Biochemist: The target is the glycine cleavage system transcriptional repressor from Pseudomonas, and the binder is a nanobody.

Target sequence: MVRSATLESRPEALPYVAYVSSAYRPDIINELCQFFIDHNVELENLICDTYQAPQTGGTMLNATFTVTLPAGTQISWLRDQFLDFADALNLDALIEPWRPQAPM

Starting nanobody: QVQLVEYGGGSVQAGGYLRLSCVASGSISSILEVGWYRQAPGKERELVASIFTSGYTDYADSVKGRFTISRDNAKNTVYLQMNSLKPEDTAVYYCAAPDKRTLEYDYWGQGTQVTVSS

Backbone model:
């Protein structure tokens, strides 16, 4: 029997980055923030950018959310929930562990 | 399904330069993460550089300062500028993108040959 007192320290909650791309509409950011609130995910930073799509000429949105997941979160489960949420809204999305930027 | 096609490979002398392009097409209108990999004969495939739509980049130590990855979201294209080429840079170069649920690089181009002569 392994007792918790004999284990290495538990992994702390790690920051994650969620990348979202879609056709622009004003509600997208609020809908994504509500998803994070509903899952007790803390938003640390948000960067948004827009560009014109090469095929349609319509405005596209790129959004980058830096978030902190609750301690004990099953990462694969939360990723599936996030991607299912994004799919339902016709968003292209990815969520992964945060990586430090290289110097320069 | 995502389709990736590499352009810009060729033969150059040591000290030369090349620019590779990776063009995405298919069912996805934008690529969230793209990596460039290379494989020389008899060696394992290795990551060279990666870029996200956010502009985050990562480089293998062997190419830092010589290679620059960039993207043009409007053209759905990722570039690899390769300067100060060395014979050890000789390889087939692939662009690749991850599956968003597993984060494994499952989508690959056919590759483009880069050959650097002494």
């Amino acid at each position: 029997m392994v007792r918790s007192a004999t284990l290495e320290s538990r992994p702390e909650a790690l920051p994650y980055v969620a990348y979202v791309s879609s056709a622009y509409r004003p509600d997208i950011i609020n809908e994504l923030c509500q998803f994070f609130i509903d899952h007790n995910v803390e938003l640390e930073n948000l960067i948004c950018d827009t560009y014109q799509a090469p095929q349609t000429g319509g405005t596209m949105l790129n959004a980058t959310f830096t978030v902190t997941l609750p301690a004990g979160t099953q990462i694969s489960w939360l990723r599936d929930q996030f991607l299912d949420f994004a799919d339902a809204l016709n968003l292209d999305a990815l969520i992964e562990p945060w990586r430090p930027q290289a110097p320069m | 399904q995502v389709q990736l096609v590499e352009y810009g490979g060729g033969s150059v002398q040591a000290g030369g330069y090349l620019r590779l392009s990776c063009v995405a097409s298919g069912s996805i209108s934008s690529i969230l993460e793209v990596g460039w990999y290379r494989q020389a004969p008899g060696k394992e495939r290795e990551l060279v550089a990666s870029i996200f739509t956010s502009g985050y980049t990562d480089y293998a130590d062997s190419v830092k300062g010589r290679f620059t990855i960039s993207r043009d979201n409007a053209k759905n294209t990722v570039y690899l500028q390769m300067n100060s080429l060395k014979p050890e840079d000789t390889a087939v170069y692939y662009c690749a993108a991850p599956d968003k649920r597993t984060l494994e690089y499952d989508y690959w181009g056919q590759g483009t040959q880069v050959t650097v002569s002494s």

Structural biologist: The structures are computed, not measured, and every effect on binding here is read from how a structure prediction model scores the interface.

Biochemist: Counting residues in order along each chain, the first mutant is Y56R/R101E, with one change in CDR2 and one in CDR3. How does it fare?

Structural biologist: It is predicted to weaken binding greatly, so the starting design remains the working design. The binder's R101 forms salt bridges with the target's D80, D84 and D87 and rests against L83, while Y56 lies against the target's Q101. The model finds no reliable placement for the mutant. A glutamate facing three acids should be repelled, but with two changes made together, the loss can't be assigned to either.

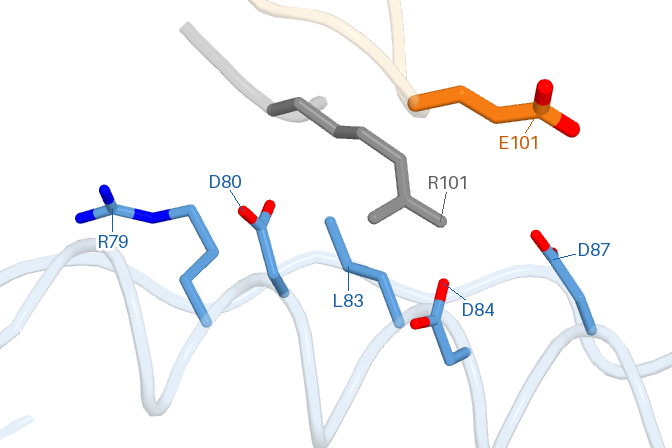
R101E in orange over the original arginine in gray, laid onto the earlier design's pose, with the target's R79, D80, L83, D84 and D87 in blue. Throughout, dashed lines are the polar contacts of just the one model drawn; the text follows the consensus of the predictions, so the two can differ.

Biochemist: Next is S30N in CDR1, made on the starting design. What does asparagine do there?

Structural biologist: Predicted binding is essentially unchanged, and the change is not carried forward. S30 hydrogen-bonds to the target's S21. N30 gives that up and sits against D92 instead, as the whole pose shifts. Elsewhere, the binder's Y56 now meets R99, and the side chain of K100 hydrogen-bonds to the backbone of A93. The likely reading is that these gains offset the lost bond.

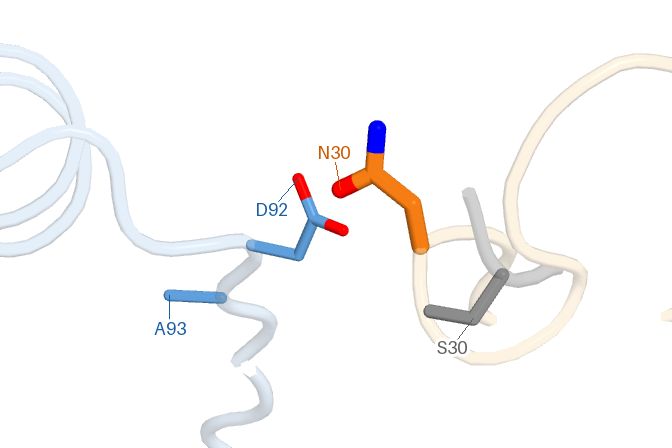
S30N, with the old binder laid onto the new pose, beside the target's D92 and A93.

Biochemist: In CDR2, the mutant S54R puts a long, charged side chain where there was a small one. What is the result?

Structural biologist: It comes out behind in the prediction, by a plain margin, and serine stays. S54 nestles against the target's Y19 and T64. With arginine, the model can't settle on a trustworthy pose, so there are no new contacts to read. Probably the space beside Y19 and T64 suits a small side chain better than a bulky, charged one.

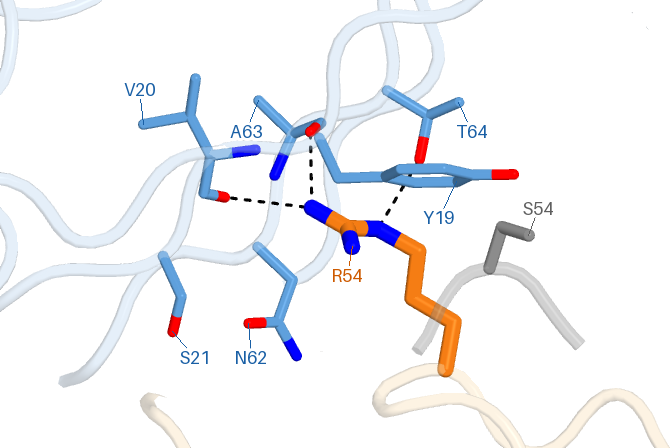
S54R and the target's Y19, V20, S21, N62, A63 and T64.

Biochemist: Now F52S/R101K, which touches CDR2 and CDR3 together. Lysine at least keeps the positive charge.

Structural biologist: Even so, computed binding goes down sharply, and the working design stands. F52 lies against the target's Y19, E96 and R99, and serine is too small to replace that aromatic surface. R101 is the residue bridging the three acids. The mutant has no dependable pose, so the prediction doesn't show whether the lost ring, the swap to lysine or both are responsible.

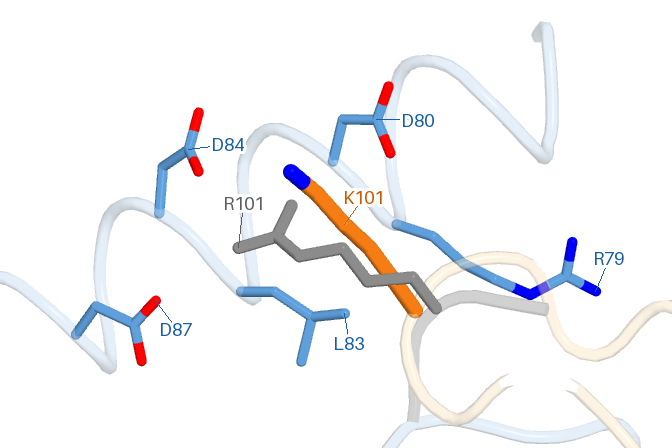
R101K and the target's R79, D80, L83, D84 and D87.

Biochemist: The mutant S29G/R101N pairs a CDR1 change with another at the same CDR3 position. Where does it land?

Structural biologist: It is computed to be strongly unfavorable, and neither change is kept. S29 only grazes the target's M60 and D92, whereas R101 carries the salt bridges to D80, D84 and D87. Asparagine is shorter and uncharged, so it can't form them. That is the likelier source of the loss, though this mutant alone doesn't prove it, and its pose is too uncertain to interpret.

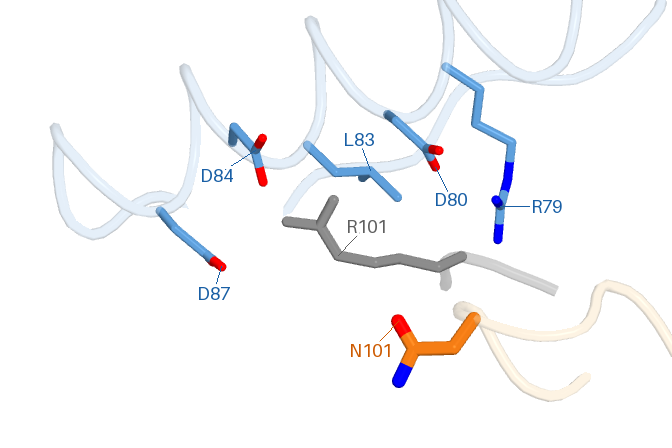
R101N and the target's R79, D80, L83, D84 and D87.

Biochemist: Then take R101E by itself, with nothing else altered.

Structural biologist: Predicted binding is greatly reduced, and arginine is retained. This mutant isolates the position: reversing the charge at 101 is enough to cause a large predicted loss. The three salt bridges can't form, and the model has no firm pose to offer in their place. The natural inference is repulsion between the binder's new acid and the target's D80, D84 and D87.

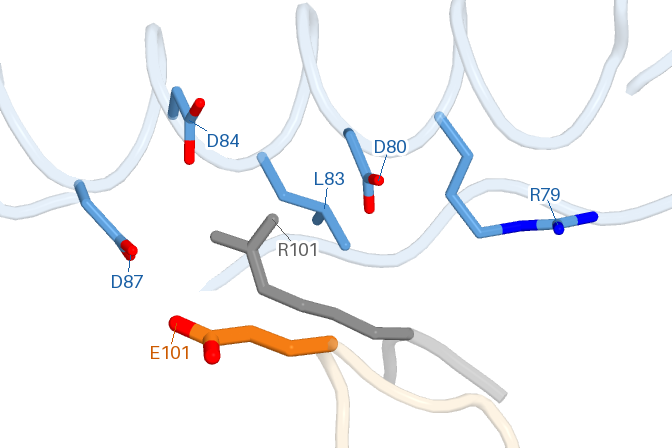
R101E alone, laid onto the earlier design's pose, near the target's R79, D80, L83, D84 and D87.

Biochemist: What about R101Q, which is neutral and still fairly long?

Structural biologist: That also comes out far behind in the prediction, so the working design doesn't move. Glutamine is polar and can hydrogen-bond, but it has no charge with which to make salt bridges to the target's D80, D84 and D87. Again no pose can be trusted. Since a neutral side chain fails as well as an acidic one, the positive charge itself appears to matter here, beyond the mere absence of repulsion.

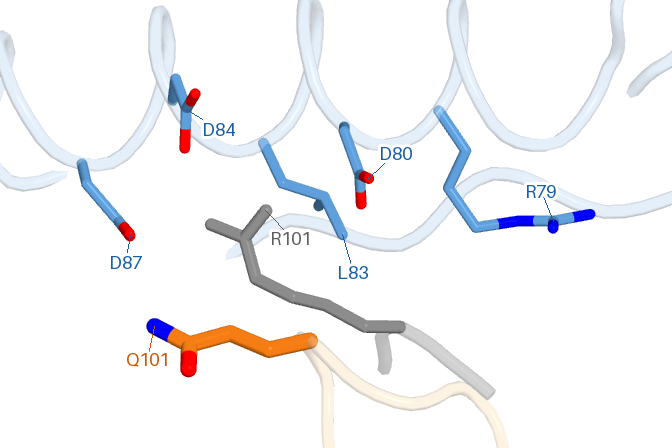
R101Q, laid onto the earlier design's pose, with the target's R79, D80, L83, D84 and D87.

Biochemist: Back to CDR2 with Y56N, a single change from a large aromatic residue to a small polar one.

Structural biologist: The prediction sees no real difference, and tyrosine stays in the working design. Y56 rests against the target's Q101, while N56 makes only light contact with Q101 and Y19. Losing the ring costs little in the model, which suggests that this contact contributes little to predicted binding.

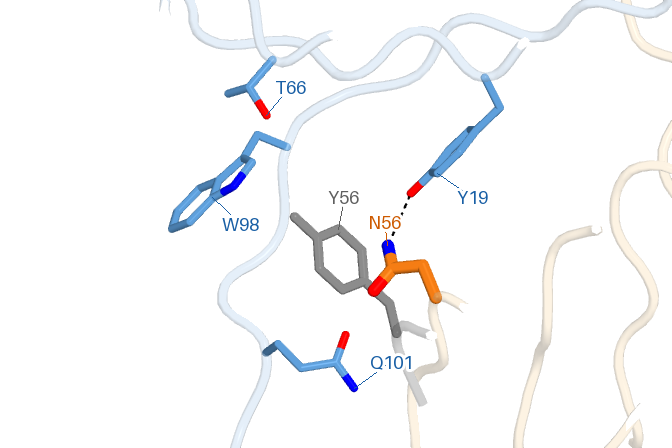
Y56N and the target's Y19, T66, W98 and Q101.

Biochemist: The mutant R101Y/L103Y places two tyrosines in CDR3. How does the model judge it?

Structural biologist: It is predicted to weaken binding severely, and both original residues stay. R101 holds the acids, and L103 sits against the target's R79 and E96. Tyrosine at 101 has no positive charge to offer D80, D84 and D87, which fits the losses seen with glutamate and glutamine. What the tyrosine at 103 adds to the damage can't be separated here, and the pose is unreliable.

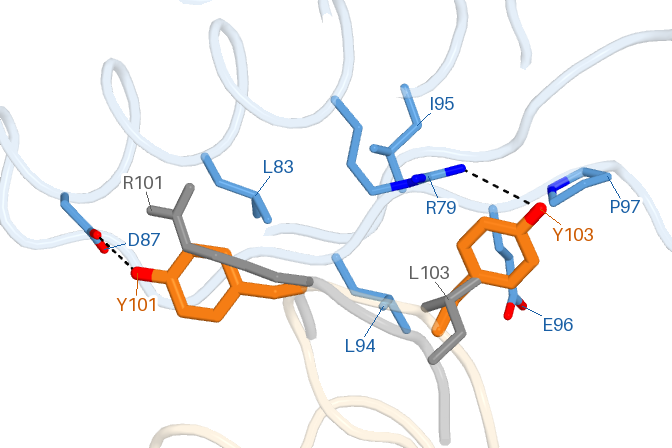
R101Y and L103Y with the target's R79, L83, D87, L94, I95, E96 and P97.

Biochemist: S29T/L32V makes two modest changes in CDR1. Do they matter?

Structural biologist: Computed binding stays about level, so the pair is not adopted. T29 loses the slight touch that S29 had on the target's M60 and D92. L32 covers D92, A93 and L94, while the smaller V32 reaches only L94. The contact area shrinks without a clear predicted penalty, perhaps because valine keeps a greasy surface against L94.

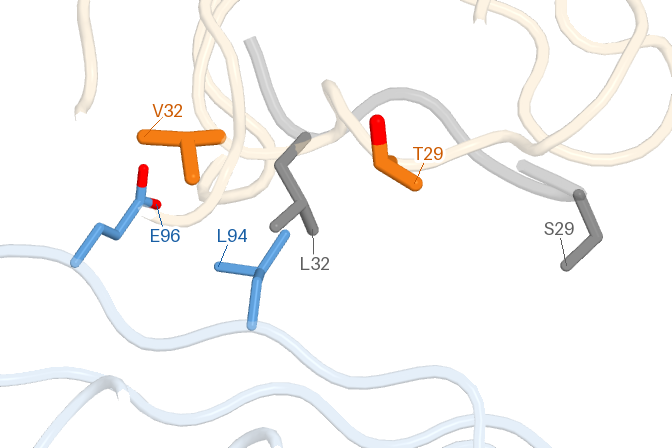
S29T and L32V, with the old binder laid onto the new pose, near the target's L94 and E96.

Biochemist: Now L103Y on its own in CDR3.

Structural biologist: It is computed to be unfavorable, plainly though less drastically than when it was paired with R101Y, and leucine is kept. L103 lies against the target's R79 and E96. Tyrosine is larger and more polar, and the model doesn't place it with confidence. A compact hydrophobic side chain seems to suit this spot better.

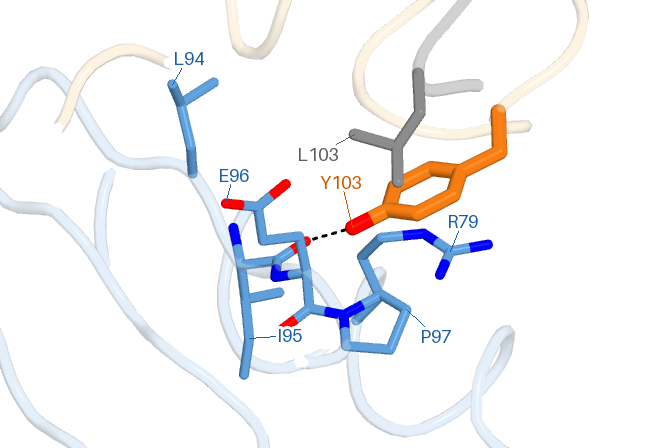
L103Y and the target's R79, L94, I95, E96 and P97.

Biochemist: Next comes E33I/F52Y, one change in CDR1 and one in CDR2. E33 is an acid, and F52 gains a hydroxyl.

Structural biologist: Predicted binding is improved by a plain step, and E33I/F52Y becomes the working design. E33 forms a salt bridge with the target's R99 but also sits near E96, a like charge. I33 gives up both and packs against L94. Y52 keeps its contact with Y19 and E96 and adds hydrogen bonds to E96 and R99. Relief from the like charge and the new hydrogen bonds are both plausible causes, but the pair can't be untangled.

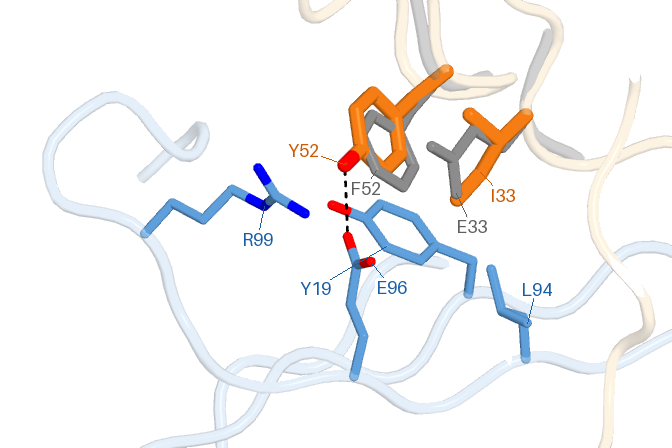
E33I and F52Y with the target's Y19, L94, E96 and R99.

Biochemist: On that new background, what does Y56L do?

Structural biologist: It leaves predicted binding about where it was, so Y56 remains. In this design, Y56 rests on the target's Q101 and P103. L56 merely brushes Y19 and Q101. As with asparagine, most of the contact disappears at little predicted cost, so neither the ring nor its contacts look important at 56.

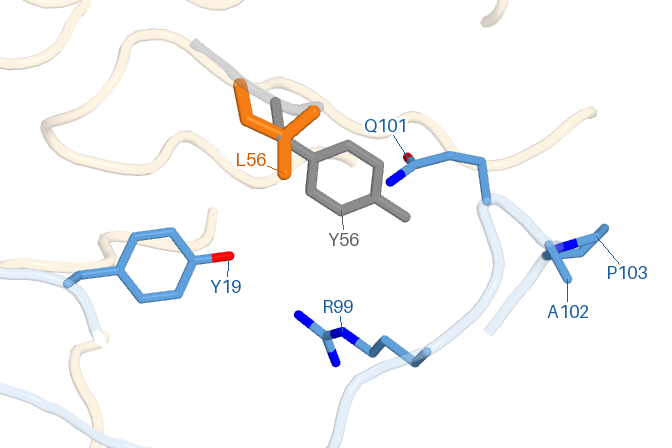
Y56L and the target's Y19, R99, Q101, A102 and P103.

Biochemist: T53L, also in CDR2, swaps a small polar residue for a larger hydrophobic one.

Structural biologist: It comes out ahead in the prediction, clearly so, and L53 joins the working design. T53 scarcely reaches the target's Y19 and N62, while L53 packs against both. Nearby, S30 hydrogen-bonds to S21, I33 meets Y19 and S54 meets T64. Y52 loses its contacts with E96, including the hydrogen bond. The added hydrophobic contact with Y19 probably outweighs that loss.

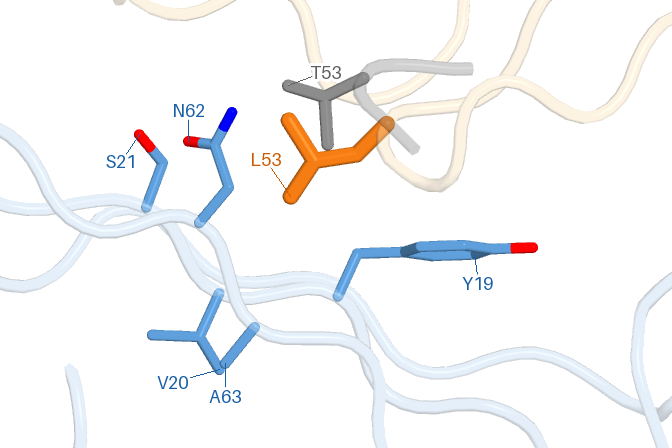
T53L and the target's Y19, V20, S21, N62 and A63.

Biochemist: Y56Q returns to position 56, now with L53 in place.

Structural biologist: This one is predicted to strengthen binding, again by a plain margin, and Q56 is carried forward. The contacts don't readily explain it: Y56 packs against the target's Q101, and Q56 has no lasting contact with the target at all. The one gain is elsewhere, where L32 now reaches Y19. Whether that accounts for the improvement is uncertain.

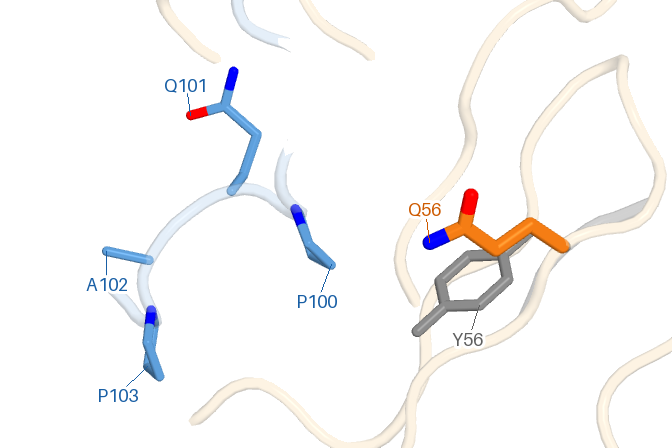
Y56Q and the target's P100, Q101, A102 and P103.

Biochemist: Near the end of CDR2, D58G removes an acidic side chain altogether.

Structural biologist: Computed binding goes down, and D58 stays. Yet D58 has no steady contact with the target, while G58 lightly touches A102 and M104. The binder's L47 also gains M104, and Y52 gains A102 and P103. The only listed loss is L32's contact with Y19. More contacts with a worse result means the contact list doesn't explain this one.

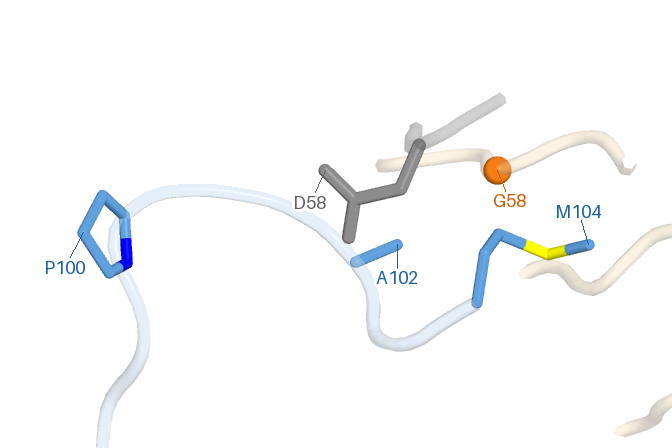
D58G and the target's P100, A102 and M104.

Biochemist: And D58N, which keeps much of the shape but drops the charge?

Structural biologist: It is also computed to be unfavorable, by a plain amount, so aspartate is kept. N58 just touches the target's A102, and I28 loses its contact with D92. Both replacements at 58 remove the negative charge, so that charge may be useful, but no contact shows how.

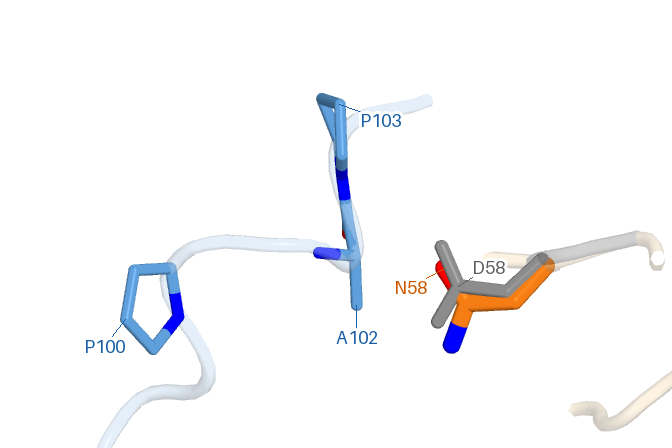
D58N and the target's P100, A102 and P103.

Biochemist: Last, L53E/P98I, with one change in CDR2 and one in CDR3.

Structural biologist: Predicted binding falls steeply, and neither change is kept. L53 packs against the target's Y19, V20 and N62, and P98 lightly touches L94. The model gives no pose worth reading. A charged glutamate is a poor match for the hydrophobic contact that leucine makes, but P98I came with it, so the blame stays shared.

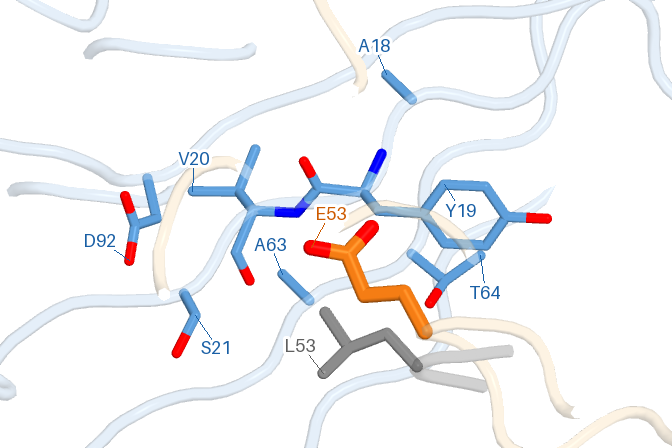
L53E, laid onto the earlier design's pose, with the target's A18, Y19, V20, S21, A63, T64 and D92.

Biochemist: Which design finishes as the best?

Structural biologist: The one that took on Y56Q. It carries E33I, F52Y, T53L and Y56Q, and its predicted binding is far better than the starting design's.

Final nanobody: QVQLVEYGGGSVQAGGYLRLSCVASGSISSILIVGWYRQAPGKERELVASIYLSGQTDYADSVKGRFTISRDNAKNTVYLQMNSLKPEDTAVYYCAAPDKRTLEYDYWGQGTQVTVSS

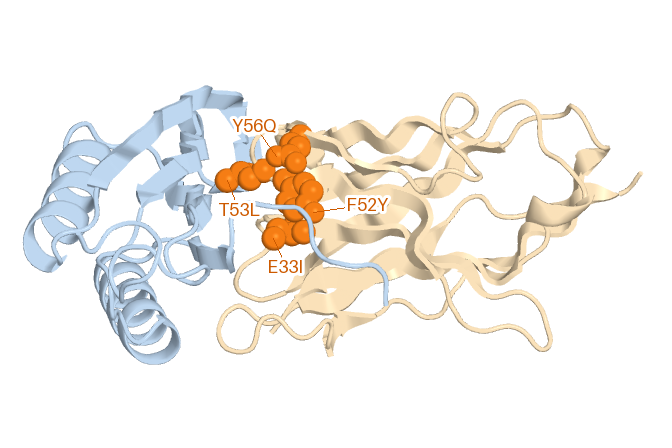
The whole final complex, with the target in pale blue, the binder in pale orange and the side chains that differ from the start as orange spheres.

Biochemist: So what does this target want from a binder?

Structural biologist: Above all, the predictions favor arginine at 101, facing the target's acidic patch of D80, D84 and D87. Glutamate and glutamine each fail there alone. Asparagine, tyrosine and lysine fail only in company, so lysine in particular remains unsettled. K100 supports the same patch in the final model, with a salt bridge to D87, though it was never varied.

Biochemist: And away from the acids?

Structural biologist: Hydrophobic side chains do much of the work. Leucine at 53 is favored against Y19, V20 and N62, and leucine at 103 is preferred to tyrosine beside R79, L94 and E96. Isoleucine at 33 and tyrosine at 52 are favored as a pair, with their shares unknown. At 32, leucine covers Y19, D92, A93 and L94, though valine held level when tested with S29T.

Biochemist: Where is there freedom, and what should be avoided?

Structural biologist: Position 30 accepts serine or asparagine about equally. Position 56 doesn't need its tyrosine: asparagine and leucine are neutral, and glutamine is favored for reasons the contacts leave open. Keep 54 small, since arginine is unfavorable there, and keep aspartate at 58, even though its role is unclear. Avoid losing the positive charge at 101, and be wary of an acid at 53, where the evidence comes from a double mutant.